A histidine in a surface loop, with two consecutive prolines and several acidic side chains nearby, marks this site on the ferredoxin subunit of anthranilate 1,2-dioxygenase from Pseudomonadota. All structures and effects on binding described here come from computation, not from experiment.

Target sequence: MSRDVICQVDDLAPGEPLKIEIGGRELAVFRVADEVYVIDDQCTHGPGSLSEGELDGYVIECDFHQGGFDIRTGEAVIPPCMVPVRTYAVELVDGAVIVDFDQAAVACANKVRAEAGA

Starting minibinder, 88 residues: SRILKKYFLRLKELIEESPVKEKMLKLYKEAEKKVNFDKFSMESQMEIFILIGDVIKILRKSEDEDDKKLLKRVKEFRAEFEEEMKNQ

The predicted pose of the binder on its target:
Amino acid sequence: MSRDVICQVDDLAPGEPLKIEIGGRELAVFRVADEVYVIDDQCTHGPGSLSEGELDGYVIECDFHQGGFDIRTGEAVIPPCMVPVRTYAVELVDGAVIVDFDQAAVACANKVRAEAGA
Amino acid sequence: SRILKKYFLRLKELIEESPVKEKMLKLYKEAEKKVNFDKFSMESQMEIFILIGDVIKILRKSEDEDDKKLLKRVKEFRAEFEEEMKNQ
Repeated sequence: MSRDVICQVDDLAPGEPLKIEIGGRELAVFRVADEVYVIDDQCTHGPGSLSEGELDGYVIECDFHQGGFDIRTGEAVIPPCMVPVRTYAVELVDGAVIVDFDQAAVACANKVRAEAGA
Repeated sequence: SRILKKYFLRLKELIEESPVKEKMLKLYKEAEKKVNFDKFSMESQMEIFILIGDVIKILRKSEDEDDKKLLKRVKEFRAEFEEEMKNQ
């Protein structure tokens, strides 16, 4: 069980994604008003970095081909991005942003396992 | 597909409005070689989305006020194309 503080809420400027490297992982962290969202930083379509993209509402556009993901769900919502990105459950405790790395989620993860069996 | 060709040509018209169109027209010509307009396919759709994204990336970097206005129109075009693809 690996629950870690990845940053402080005060490290986050609204609308400005932050890249966090921790435990061999690269994460993109987003603040929208008082909400915090955490996803993998690597775009699933290519070599793009989601923390270096443009955030519009809840949609982060990857800096490679401007495909997009919903930061709340990890769903790919702007082509050419088609494969969802992993999301992480976030807990805010006394201004600390905490992520449990054993409980990451990928939209359609169980569905992808059935297809990937090929 | 007549629908893919229609949108591809409309994108060219948008690109040609830009004072910095030369780079985008080069990308357009490269994409034209990759898209199979005879067949409605996911691969052809993705190539058009890739071109739109590259156009958006270029327009975002432009300091020209006409390109700032064009950026909004290209984003609206992308949304229209995406909706059309869902309806196919």

The binder meets the target with helices 3 and 4. Every substitution is made in the working design, meaning the best binder so far.

What happens when the starting binder receives D54M, K57R and R60Q, all in helix 3?

Result: Binding is predicted to be greatly impaired, and the starting design stays. Originally, D54 hydrogen-bonds to target H65, K57 to the backbone of target D63, and R60 to target Q66, while R60 also forms a salt bridge with target E61. The variant cannot be placed reliably. Disruption of these polar contacts is a likely cause, though no single substitution can be blamed.

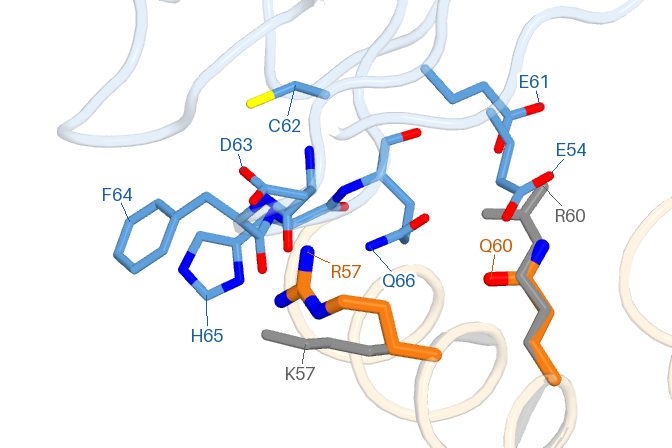
K57R and R60Q are overlaid on the earlier pose near target E61, D63 and Q66, with old side chains gray, new ones orange and target residues blue. Each close-up shows one of several predicted models, with close polar atoms joined by dashes; the text follows the consensus of the predictions, so the two can differ.

How do F49W and R60K, also in helix 3, affect binding?

Result: The pair is predicted to impair binding and is dropped. Binder F49 rests against target P79, and R60 touches target E54, E61 and Q66. The new pose is uncertain. Tryptophan may be too bulky, or lysine may lack the reach and hydrogen bonding of arginine.

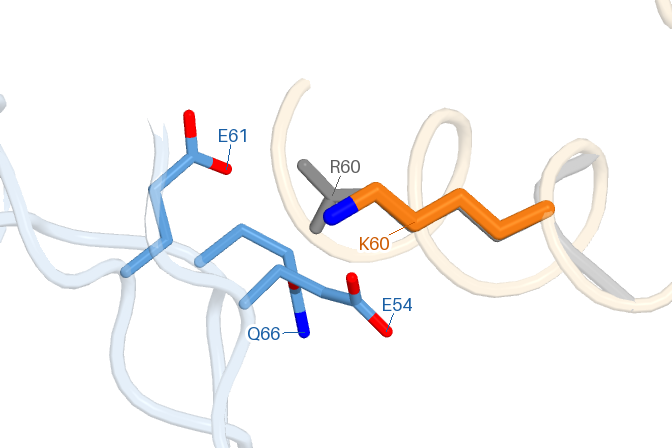
R60K is overlaid on the earlier pose beside target E54, E61 and Q66.

What follows from P19V in a loop, R60Y in helix 3 and E82L in helix 4?

Result: Together they are predicted to improve binding, and all enter the working design. Y60 lies against target E54 and hydrogen-bonds to target E61, which gains a salt bridge from binder K75. L82 contacts target P79 as the glutamate does, but a nonpolar side chain plausibly suits the proline ring better. Position 19 has no lasting target contact in either form. The individual contributions cannot be separated.

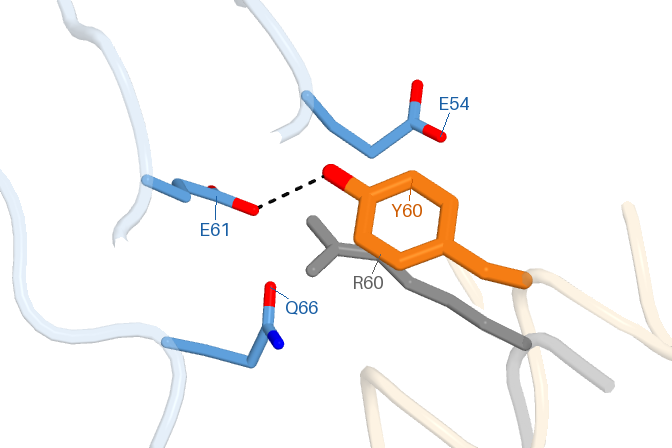
R60Y is shown with target E54, E61 and Q66.

How does the design fare with V20Y in a loop and I50M in helix 3?

Result: Predicted binding improves, so both are kept. Neither residue at position 20 steadily touches the target. M50, like isoleucine, sits against target H65 and P80, and binder Y60 gains packing against target E61. Flexible methionine may fit the histidine and proline rings better, although it is not tested alone.

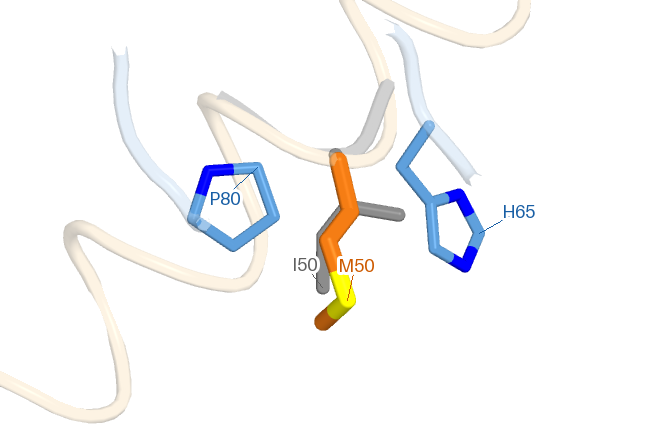
I50M appears beside target H65 and P80.

What does K75R in helix 4 do?

Result: It is predicted to impair binding severely, and lysine stays. Either residue forms salt bridges with target D56 and E61. Elsewhere, however, binder K57 loses the salt bridge it makes with target D63 in the working design, and Y60 loses its packing against target E61. The larger arginine may unsettle neighboring contacts despite preserving the charge.

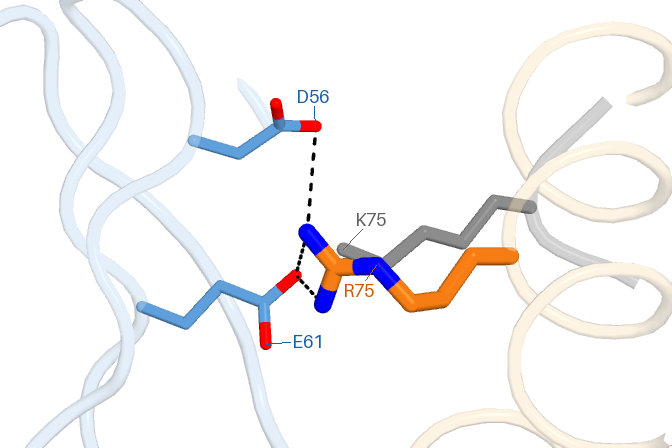
K75R is shown with target D56 and E61.

What is the effect of K75G and R78G in helix 4?

Result: These are predicted to impair binding greatly and are discarded. In the working design, K75 pairs with target D56 and E61. Binder R78 also pairs with E61, hydrogen-bonds to the target's Q66 backbone and lies against its I78. No dependable pose emerges for the variant. Glycine removes both positive side chains and may also weaken the helix.

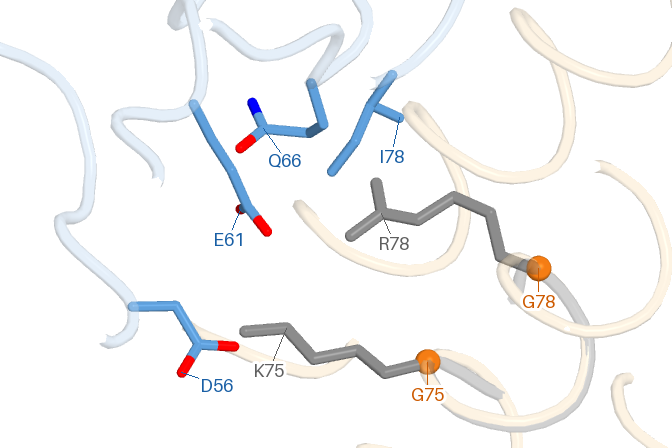
K75G and R78G are overlaid on the earlier pose near target D56, E61, Q66 and I78.

What if helix 3 carries M46Y and Y60T?

Result: Modelled binding is strongly impaired, so neither is kept. Binder M46 nestles against target P79, P80 and M82, while Y60 spans target E54, E61 and Q66. The variant's placement is unclear. A rigid ring may fit poorly at 46, or threonine may be too short at 60.

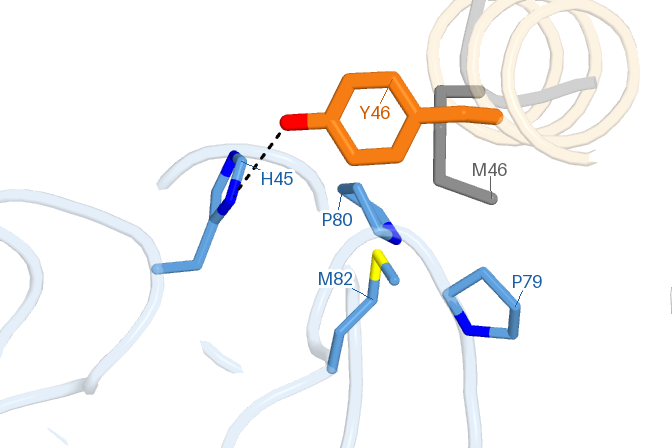
M46Y is shown with target H45, P79, P80 and M82.

How do D54E in helix 3 and L82M in helix 4 perform?

Result: They are predicted to impair binding sharply and are set aside. The binder's new glutamate keeps the hydrogen bond to target H65 and also packs against it. Its new methionine keeps contact with target P79 and reaches target I78. These added contacts do not explain the loss.

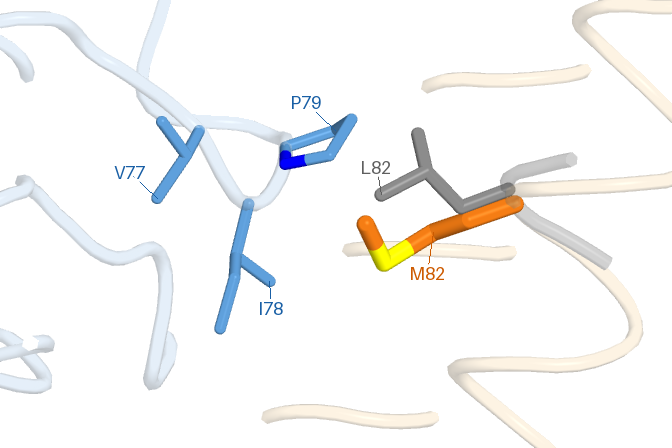
L82M appears beside target V77, I78 and P79.

What comes of the loop substitution F40L?

Result: Predicted binding is essentially unchanged, and F40 stays. Neither side chain makes a persistent contact with the target.

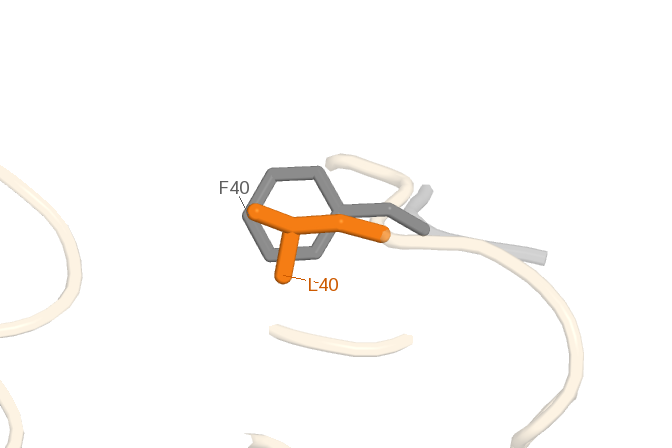
F40L is shown with no target residue close enough to draw.

What about L51V in helix 3 with F81Y in helix 4?

Result: The pair is predicted to improve binding and joins the working design. Neither position steadily touches the target before or after, so direct contacts offer no explanation. A change in how the helices pack is one possibility.

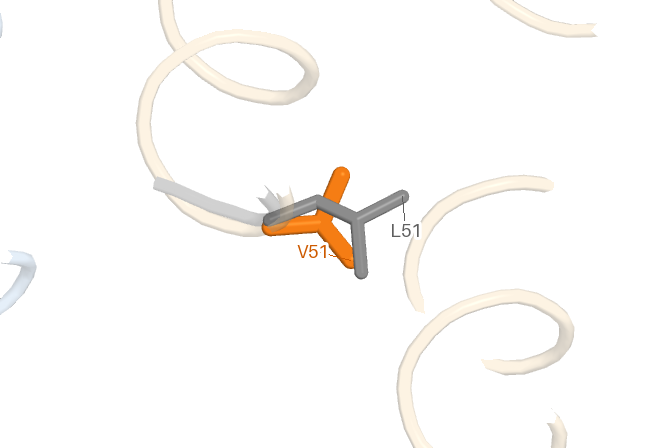
L51V is shown without any nearby target residue.

What happens with Y60N in helix 3?

Result: It is predicted to impair binding greatly, and tyrosine stays. Y60 lies across target E54, E61 and Q66 and hydrogen-bonds to E61, whereas asparagine only grazes E54 and Q66. It is probably too short to cover this patch.

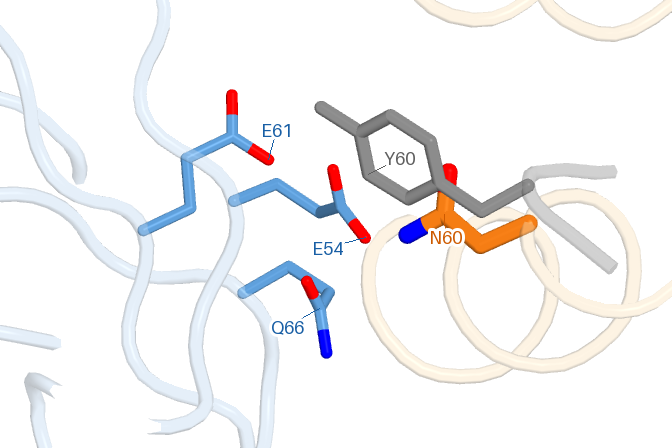
Y60N is shown with target E54, E61 and Q66.

How does the design respond to R78K in helix 4?

Result: Predicted binding is severely impaired, so arginine remains. R78 engages target E61, I78 and the Q66 backbone at once, and the lysine variant has no reliable pose. Charge alone seems insufficient, perhaps because these contacts need arginine's broad guanidinium group.

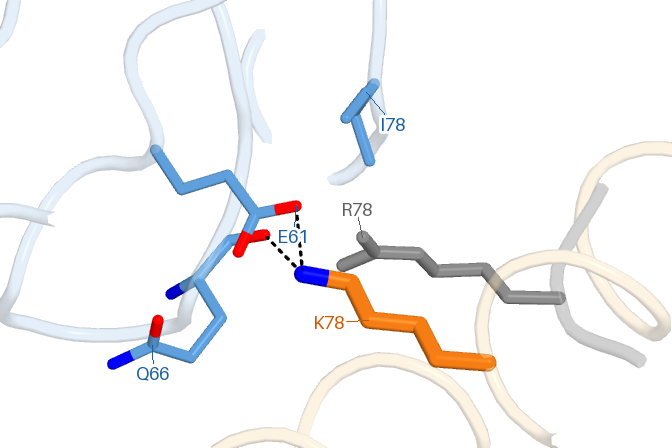
R78K appears beside target E61, Q66 and I78.

How does M42E in helix 3 affect the design?

Result: It is predicted to improve binding and is carried forward. The gain belongs to this substitution alone, but its cause is unclear, since neither residue holds a contact with the target.

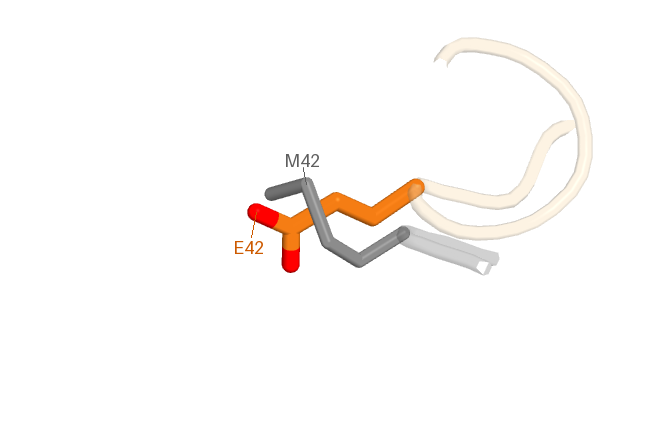
M42E is shown with no target residue near enough to include.

What does G53N in helix 3 do?

Result: It is predicted to impair binding strongly and is dropped. Binder G53 just brushes target H65 and Q66, and with asparagine the pose becomes uncertain. The helix may pass too close to the target to leave room for this side chain.

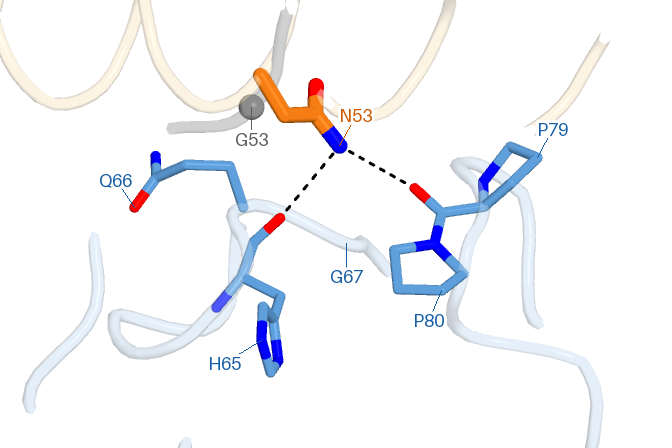
G53N is shown with target H65, Q66, G67, P79 and P80.

What follows from K5R in helix 1 and N36D in a loop?

Result: Together they are predicted to impair binding, and neither is kept. Both positions lack lasting target contacts before and after, leaving the loss unexplained.

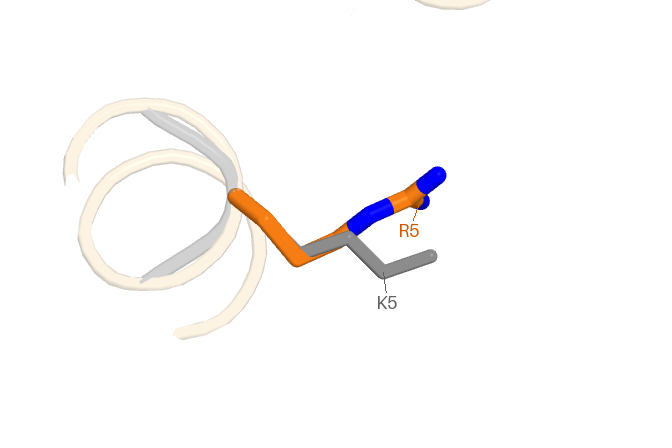
K5R is shown with the earlier binder overlaid on the new pose and no target residue nearby.

How do M50N and I56H in helix 3 fare?

Result: Modelled binding is greatly impaired, and both are discarded. Binder M50 rests against target H65 and P80, and I56 against target Q66. The variant cannot be positioned with confidence. These more polar residues may pack poorly, though their effects cannot be separated.

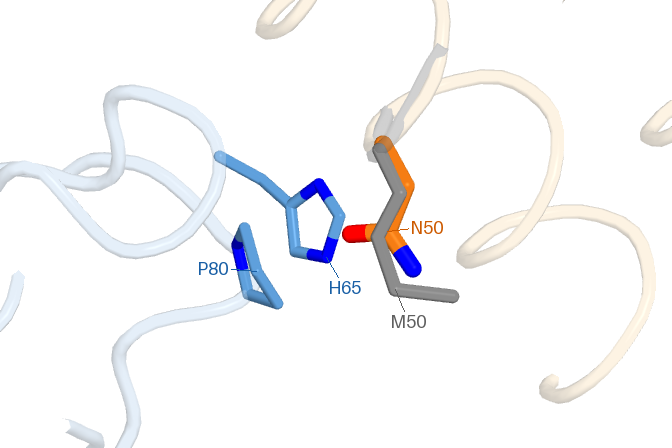
M50N is overlaid on the earlier pose beside target H65 and P80.

The best design overall carries P19V, V20Y, M42E, I50M, L51V, R60Y, F81Y and E82L. It is predicted to bind far better than the starting binder, with a confidently modelled interface.

Final sequence: SRILKKYFLRLKELIEESVYKEKMLKLYKEAEKKVNFDKFSEESQMEIFMVIGDVIKILYKSEDEDDKKLLKRVKEFRAEYLEEMKNQ

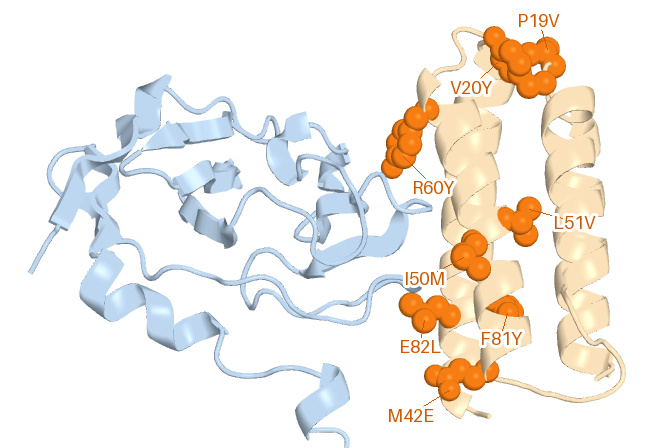
The final complex is shown with the target pale blue, the binder pale orange and side chains that differ from the start as orange spheres.

For this target, the predictions favor nonpolar binder residues M46, F49, M50 and L82 around target P79 and P80, with binder D54 hydrogen-bonding to target H65 and binder I56 resting on target Q66. Along the acidic patch, they favor binder K57 opposite target D63, K75 opposite target D56 and E61, and R78 linking target E61 to the Q66 backbone. Tyrosine at binder position 60 supplies both a broad ring and a hydrogen bond to target E61.

The predictions argue against short side chains at binder position 60, asparagine in place of G53, and exchanging lysine and arginine at 75 or 78. Larger rings at 46 or 49 and polar residues at 50 or 56 also look unfavorable, though that evidence comes only from combined substitutions.